A patch of protein surface that mixes acidic side chains with hydrophobic ones poses a chemical problem: a binder must cover the greasy parts without stranding charges away from water. The site here, made of strands and loops on a DUF2262 domain-containing protein from Clostridia, is such a patch, and the binder is a nanobody.

Target sequence: MAEEPGKCRYIMGILEKNKKSKGTAFVYDENNDYYKMEINGIEFVCDSIHSDYEKHAVELAQAYEKRLPDIVDYLMPDIKEMFGITNPDVIANSLGKPSIDLDRGTLTYLEHTMDSLHIIEMEFDGIFTAFYNSCIDG

Starting nanobody: DVQLQASGGGSVQAGGSLRLSCVASQNVFSGYIMGWYRQVPGSQRERVALIYDKLTAYAGSVEGRFTISRDNAKNSIYLQMNNLKPEDSAVYYCRAYDGTDYWGQGTQVTVSS

A model of the two together, with the target as the first chain:
């Protein structure tokens, strides 16, 4: 059982929670045993909810659209090599719903429409301050 | 070498439900892209759902109706298919990928109107 100010009694159960002053937008996914939250069409996931995750997720969601052209530019060499697509607007419209793992600092596009076998993944720091380790895997 | 065994297909009326299972011969939780694909005769195999680490994704035509899940203790993935439509009729294949593709043998799903 969890005991927090204004909290429901149970950490994972429906019956536990009567906290009005403290809560989380993360929802437990019983099917796959992870926490998830969606903001502005972006899915955020984690194994454990750390105190800064909700704020960090909001900041990432608010920055995403402005950073998307730079994300596309960063992914472009891999996308050109794998799929032969070089038009940035086509790429941006083909990436689909982004997913962010807050534990790993990864951005993944599982729902891209460039093929049916691969996923597109990259790492980032901060609020999309730097990009690393792009990979098209599948 | 990963071997995949798919099951749970069958015939159902539109609006019905089916649950597909895919059992792997070894642990496929970490390092694998796992998924369900479907194919009708004369068409290419299409992705229905996938699971990768903590992440899941669905084809637009099945989102909200199908749920992929994993049971690591049983080395299994599942596809819960609700509110089935005739256009969901196909052979469903499970896939595991870790740099090499592994495919199950397929299970037939038939949805009558």
């Amino acid at each position: 059982m969890a005991e927090e100010p204004g909290k429901c009694r149970y950490i994972m159960g429906i019956l536990e929670k009567n906290k009005k002053s403290k809560g989380t937008a993360f929802v437990y996914d019983e099917n796959n045993d992870y926490y998830k939250m969606e903001i502005n069409g972006i899915e955020f996931v984690c194994d454990s909810i750390h105190s800064d995750y909700e704020k960090h997720a909001v900041e990432l969601a608010q920055a995403y659209e402005k950073r998307l052209p730079d994300i596309v530019d960063y992914l472009m060499p891999d996308i050109k090599e794998m799929f032969g697509i070089t038009n940035p607007d086509v790429i941006a419209n083909s990436l689909g719903k982004p997913s962010i793992d807050l534990d790993r600092g990864t951005l993944t596009y599982l729902e891209h429409t460039m093929d049916s076998l691969h996923i597109i993944e990259m790492e980032f720091d901060g609020i999309f301050t730097a990009f690393y380790n792009s990979c098209i895997d599948g | 070498d990963v071997q995949l065994q798919a099951s749970g297909g069958g015939s159902v009326q539109a609006g019905g439900s089916l649950r597909l299972s895919c059992v792997a011969s070894q642990n496929v939780f970490s390092g694998y892209i796992m998924g369900w694909y479907r194919q009708v005769p004369g068409s290419q195999r299409e992705r229905v759902a996938l699971i990768y680490d903590k992440l899941t994704a669905y084809a637009g035509s099945v989102e909200g109706r199908f749920t992929i899940s994993r049971d690591n203790a049983k080395n299994s993935i599942y596809l819960q298919m609700n509110n089935l439509k005739p256009e969901d009729s196909a052979v469903y294949y499970c896939r595991a990928y870790d740099g090499t593709d592994y495919w199950g043998q397929g299970t037939q799903v038939t949805v009558s109107s």

All structures and outcomes are computed predictions, with binding judged by a model's score for the interface rather than by measurement. Residues are numbered sequentially along each chain, not by an antibody scheme. Each candidate changes the baseline, the best design so far, and is compared with it.

Problem: What happens when L50D puts an acid in the nanobody's CDR2?

Solution: The modelled interface deteriorates sharply. Leu50 rests against the target's Leu110, whereas the aspartate version finds no reliable binding position. A charge is probably costly beside this hydrophobic neighbor.

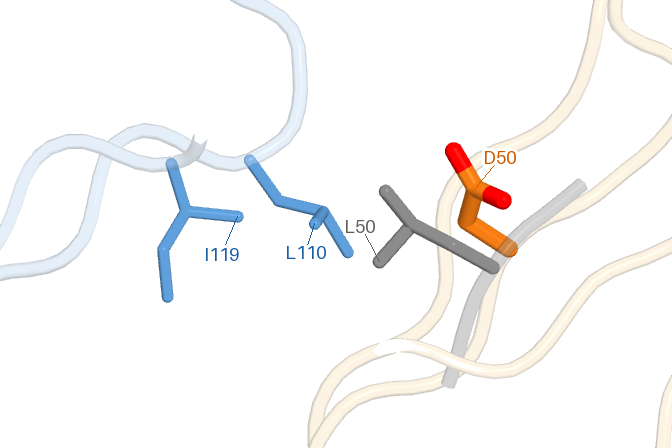
L50D near target Leu110 and Ile119, with the old side chain gray, the new one orange and target residues blue. These views use one predicted model apiece and draw its polar contacts as dashes; the discussion ignores those that don't recur across predictions.

Problem: How does K54G, which removes a CDR2 side chain, fare?

Solution: Predicted affinity decreases greatly. Lys54 lies along the target's Tyr34, Val45 and Cys46 and forms salt bridges with Asp47, Asp101 and Asp103. Glycine offers neither packing nor charge, and the model cannot place this candidate with confidence.

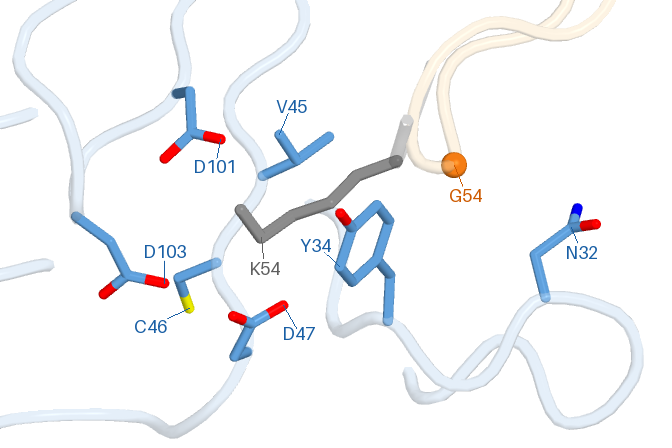
K54G with target Tyr34, Val45, Asp47, Asp101 and Asp103.

Problem: What about methionine at the same position, K54M?

Solution: This candidate is predicted to bind far worse, and its placement is uncertain. Methionine is long and flexible like lysine but neutral, which suggests that packing alone cannot satisfy the target's cluster of aspartates.

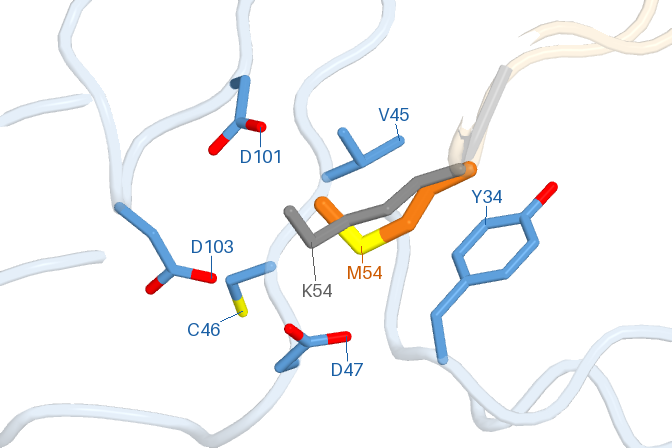
K54M with target Val45, Asp47, Asp101 and Asp103.

Problem: What follows from enlarging two CDR2 residues with L55F+A57V?

Solution: The pair is much inferior by the score. Leu55 sits on the target's Val45, Ser99, Thr108 and Leu110, while Ala57 meets Leu110 and Glu111. No dependable complex emerges, and this candidate alone cannot separate the two effects.

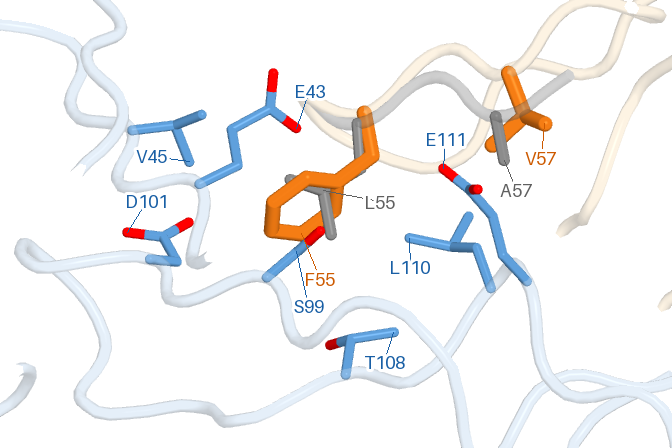
L55F+A57V with target Val45, Thr108, Leu110 and Glu111.

Problem: How does a smaller side chain, L55A, compare?

Solution: Predicted affinity decreases. Alanine keeps the target's Leu110 but no longer reaches Val45, Ser99 or Thr108. The nanobody gains a hydrogen bond from Arg47 to the target's His112 backbone, and Ile51 settles against target Asn32, but these apparently do not repay the lost packing.

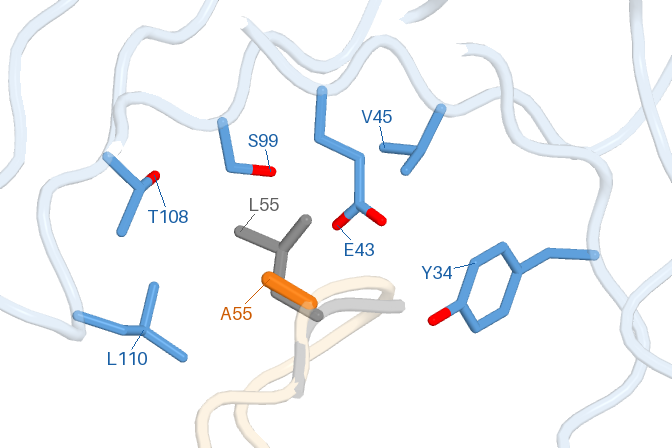
L55A with target Val45, Ser99, Thr108 and Leu110.

Problem: What does I33L+K54R+A57V do across CDR1 and CDR2?

Solution: The modelled interface deteriorates greatly. Ile33 normally contacts the target's Ile119 and Asp137, but this candidate has no trustworthy arrangement. Arginine keeps the charge of Lys54 in a broader group that may fit poorly, though either accompanying change could be responsible.

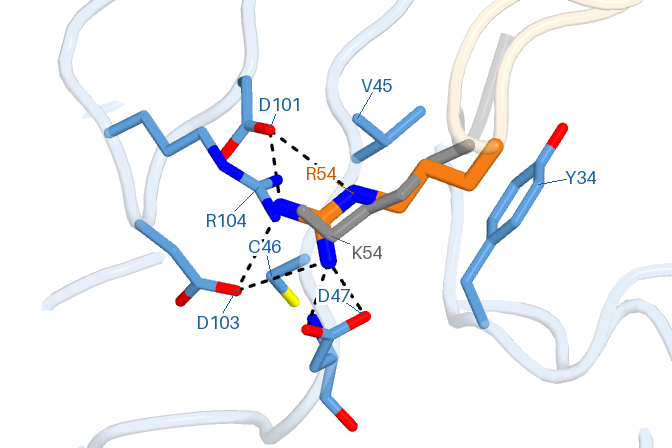
K54R with target Tyr34, Asp47, Asp101 and Asp103.

Problem: Where does I51S+K54T+T56W, all within CDR2, leave the design?

Solution: It is predicted to bind much worse, with no settled position on the target. Ile51 only grazes the target's Asn32, and Thr56 brushes Asn32, Glu43, Leu110 and Glu111. Losing the lysine's salt bridges is a plausible cause, but it is not isolated here.

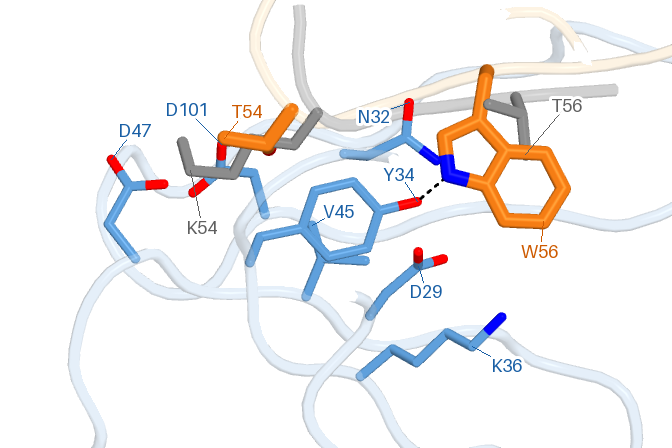
K54T+T56W with target Asn32, Tyr34, Asp47 and Asp101.

Problem: What does L55F do on its own?

Solution: Predicted affinity decreases steeply, and no convincing complex forms. The flat, rigid ring may not suit the space that leucine occupies between the target's Val45 and Leu110.

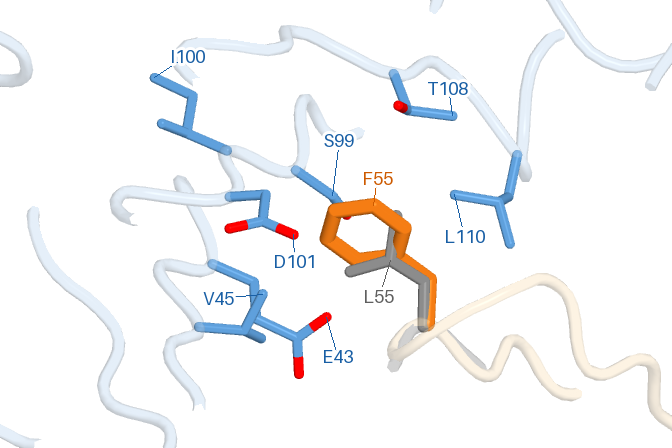
L55F with target Val45, Ser99, Thr108 and Leu110.

Problem: What is the effect of removing a CDR2 hydroxyl with Y52F?

Solution: The candidate is inferior by the score. The ring still lies against the target's Ile119, but the hydrogen bond to Glu121 disappears. The hydroxyl therefore seems to contribute, as a donor facing a carboxylate often does.

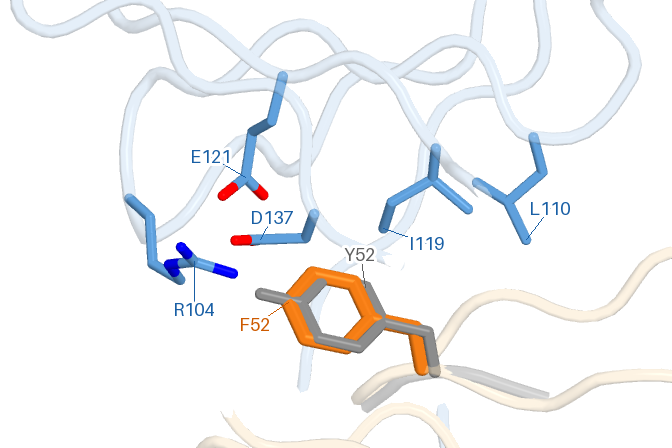
Y52F with target Ile119 and Glu121.

Problem: How does leucine's isomer perform in L55I?

Solution: The modelled interface deteriorates severely, leaving the binding position unresolved. Isoleucine matches leucine in size and hydrophobicity but branches nearer the backbone, so shape appears to matter at this position.

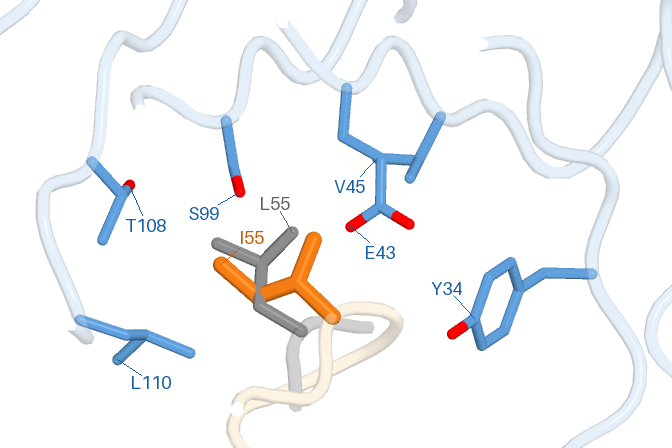
L55I with target Val45, Ser99, Thr108 and Leu110.

Problem: And A57V by itself?

Solution: It is predicted to bind far worse and cannot be placed reliably. Ala57 probably has little spare room against the target's Leu110 and Glu111. This change alone could explain the earlier combinations that contain it, so the effect of K54R remains unknown.

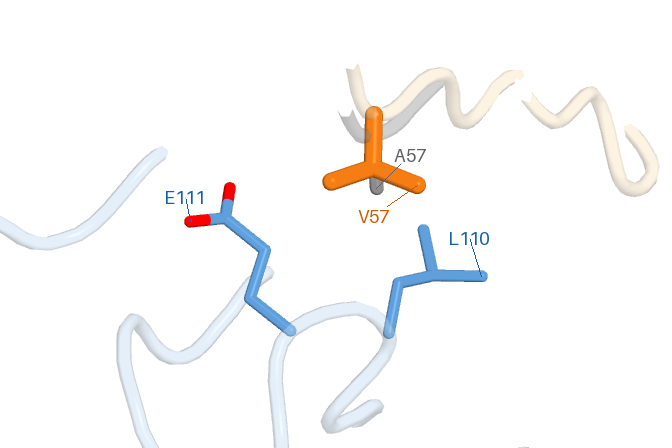
A57V with target Leu110 and Glu111.

Problem: What comes of I33V+D53N, which trims CDR1 and neutralizes a CDR2 acid?

Solution: Predicted affinity increases, and this candidate becomes the baseline. Asp53 forms a salt bridge with the target's Arg104 but also sits near the like-charged Asp101. Asparagine gives up that bridge and removes the repulsion, plausibly a good trade on an acidic surface. Val33 keeps the target's Ile119 but loses Asp137.

Elsewhere, the nanobody's Tyr52 gains target Thr108 and its Leu50 leaves Leu110. Its Tyr97 gains target His118 and loses a hydrogen bond to the Gly138 backbone. Neither change is tested alone here.

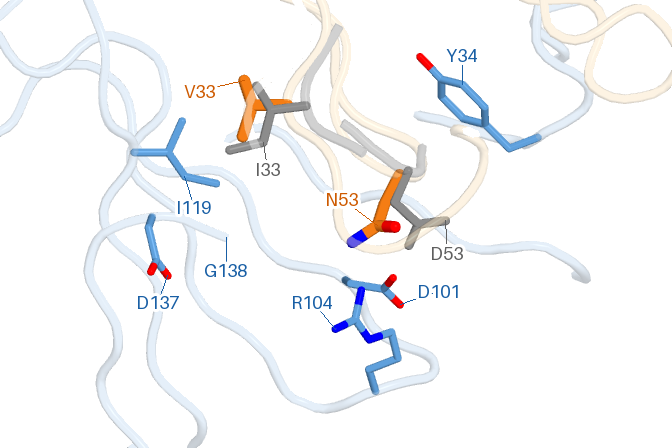
I33V+D53N with target Asp101, Arg104, Ile119 and Asp137.

Problem: How does L55Y+R95S+Y97F, reaching into CDR3, compare with this baseline?

Solution: It is far inferior by the score and lacks a credible binding position. Arg95 lies against the target's Leu117 and hydrogen bonds to its backbone, a reach serine is unlikely to match. Tyr97 contacts target His118 and Asp137. The ring at 55 is also suspect, so the cause cannot be assigned.

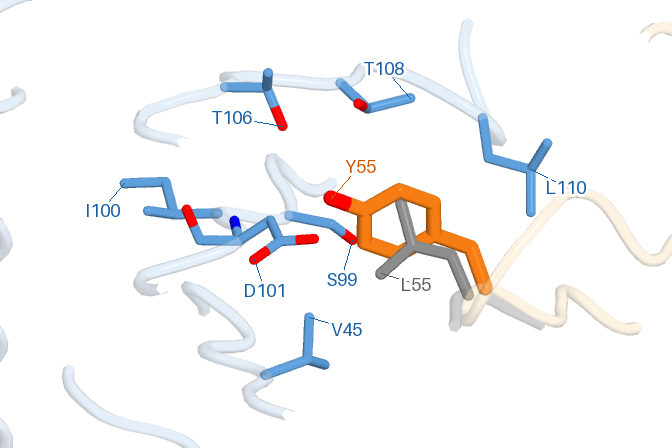
L55Y with target Val45, Asp101, Thr108 and Leu110.

Problem: What results from L55F+R95K?

Solution: The modelled interface deteriorates markedly. Phe55 keeps leucine's partners and adds the target's Ile100 and Asp101, while Lys95 retains the backbone hydrogen bond to Leu117 but loses the packing. Touching more of the target need not mean fitting it better, and the result agrees with that of L55F alone.

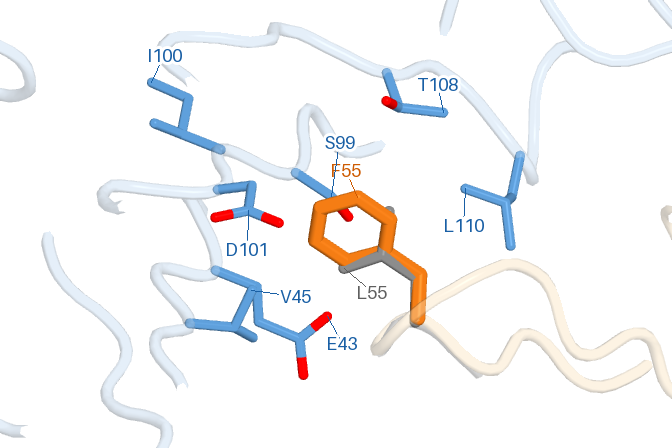
L55F with target Val45, Ile100, Asp101 and Leu110.

Problem: What does S30D+Y97N+D98Y bring to CDR1 and CDR3?

Solution: This candidate is predicted to bind better and is carried forward as the baseline. Asn97 trades the tyrosine's contacts with target His118 and Asp137 for packing and a backbone hydrogen bond at Gly138, the target's last residue. A small amide may suit that chain end. Positions 30 and 98 make no steady contact before or after, so the contacts cannot reveal their share.

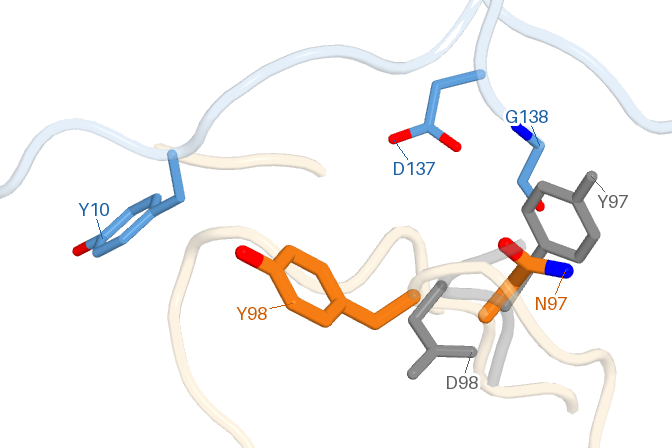
Y97N+D98Y with target Tyr10, Asp137 and Gly138, the old binder laid onto the new pose.

Problem: What happens when V33I returns CDR1 position 33 to its starting residue?

Solution: The modelled interface improves, and the change is kept. Ile33 regains the target's Asp137 while holding Ile119, and the nanobody's Tyr37 now packs against target Ser116. Hydrogen bonds from Arg95 and Asn97 to the Gly138 backbone are lost, so the extra packing apparently outweighs them. This also suggests that D53N drove the earlier gain from I33V+D53N.

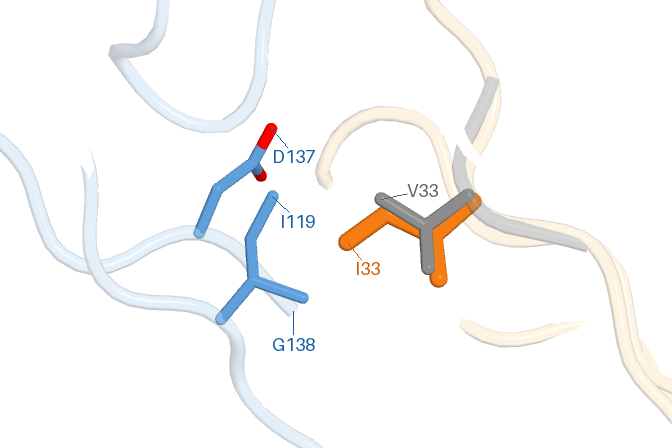
V33I with target Ile119, Asp137 and Gly138.

That candidate is the best overall. It carries S30D+D53N+Y97N+D98Y relative to the start and is predicted to bind far better, with a confidently modelled interface in which its Phe29, Asp30 and Asn53 also contact the target's Tyr10.

Final nanobody: DVQLQASGGGSVQAGGSLRLSCVASQNVFDGYIMGWYRQVPGSQRERVALIYNKLTAYAGSVEGRFTISRDNAKNSIYLQMNNLKPEDSAVYYCRANYGTDYWGQGTQVTVSS

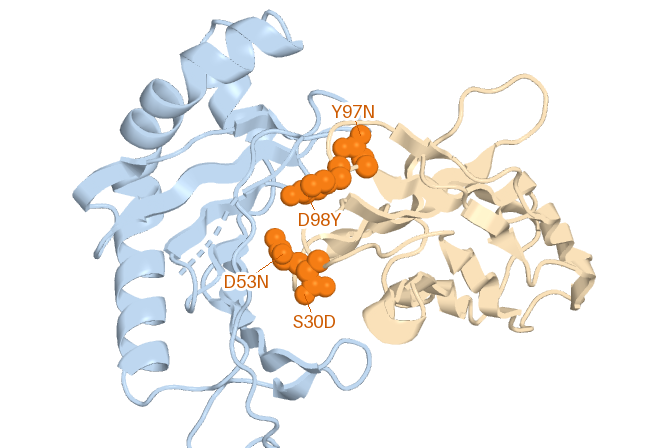
The final complex, with the target pale blue, the nanobody pale orange and side chains that differ from the start as orange spheres.

The predictions favor a binder anchored by CDR2. They call for Lys54 among the target's Asp47, Asp101 and Asp103, Leu55 between Val45 and Leu110, a small Ala57 beside Leu110 and Glu111, and Tyr52 with its hydroxyl on Glu121. Isoleucine outperforms valine at 33, and neutral Asn53 and compact Asn97 are favored, though only tested in combinations. The nanobody's Tyr37, Arg95 and Trp103 cover target Leu117, while its Arg47 and the backbone of its Ile68 and Arg70 supply hydrogen bonds to Leu110 and Asn32.

The predictions disfavor an acid at 50, a neutral residue at 54, a smaller, aromatic or differently branched side chain at 55, and added bulk at 57.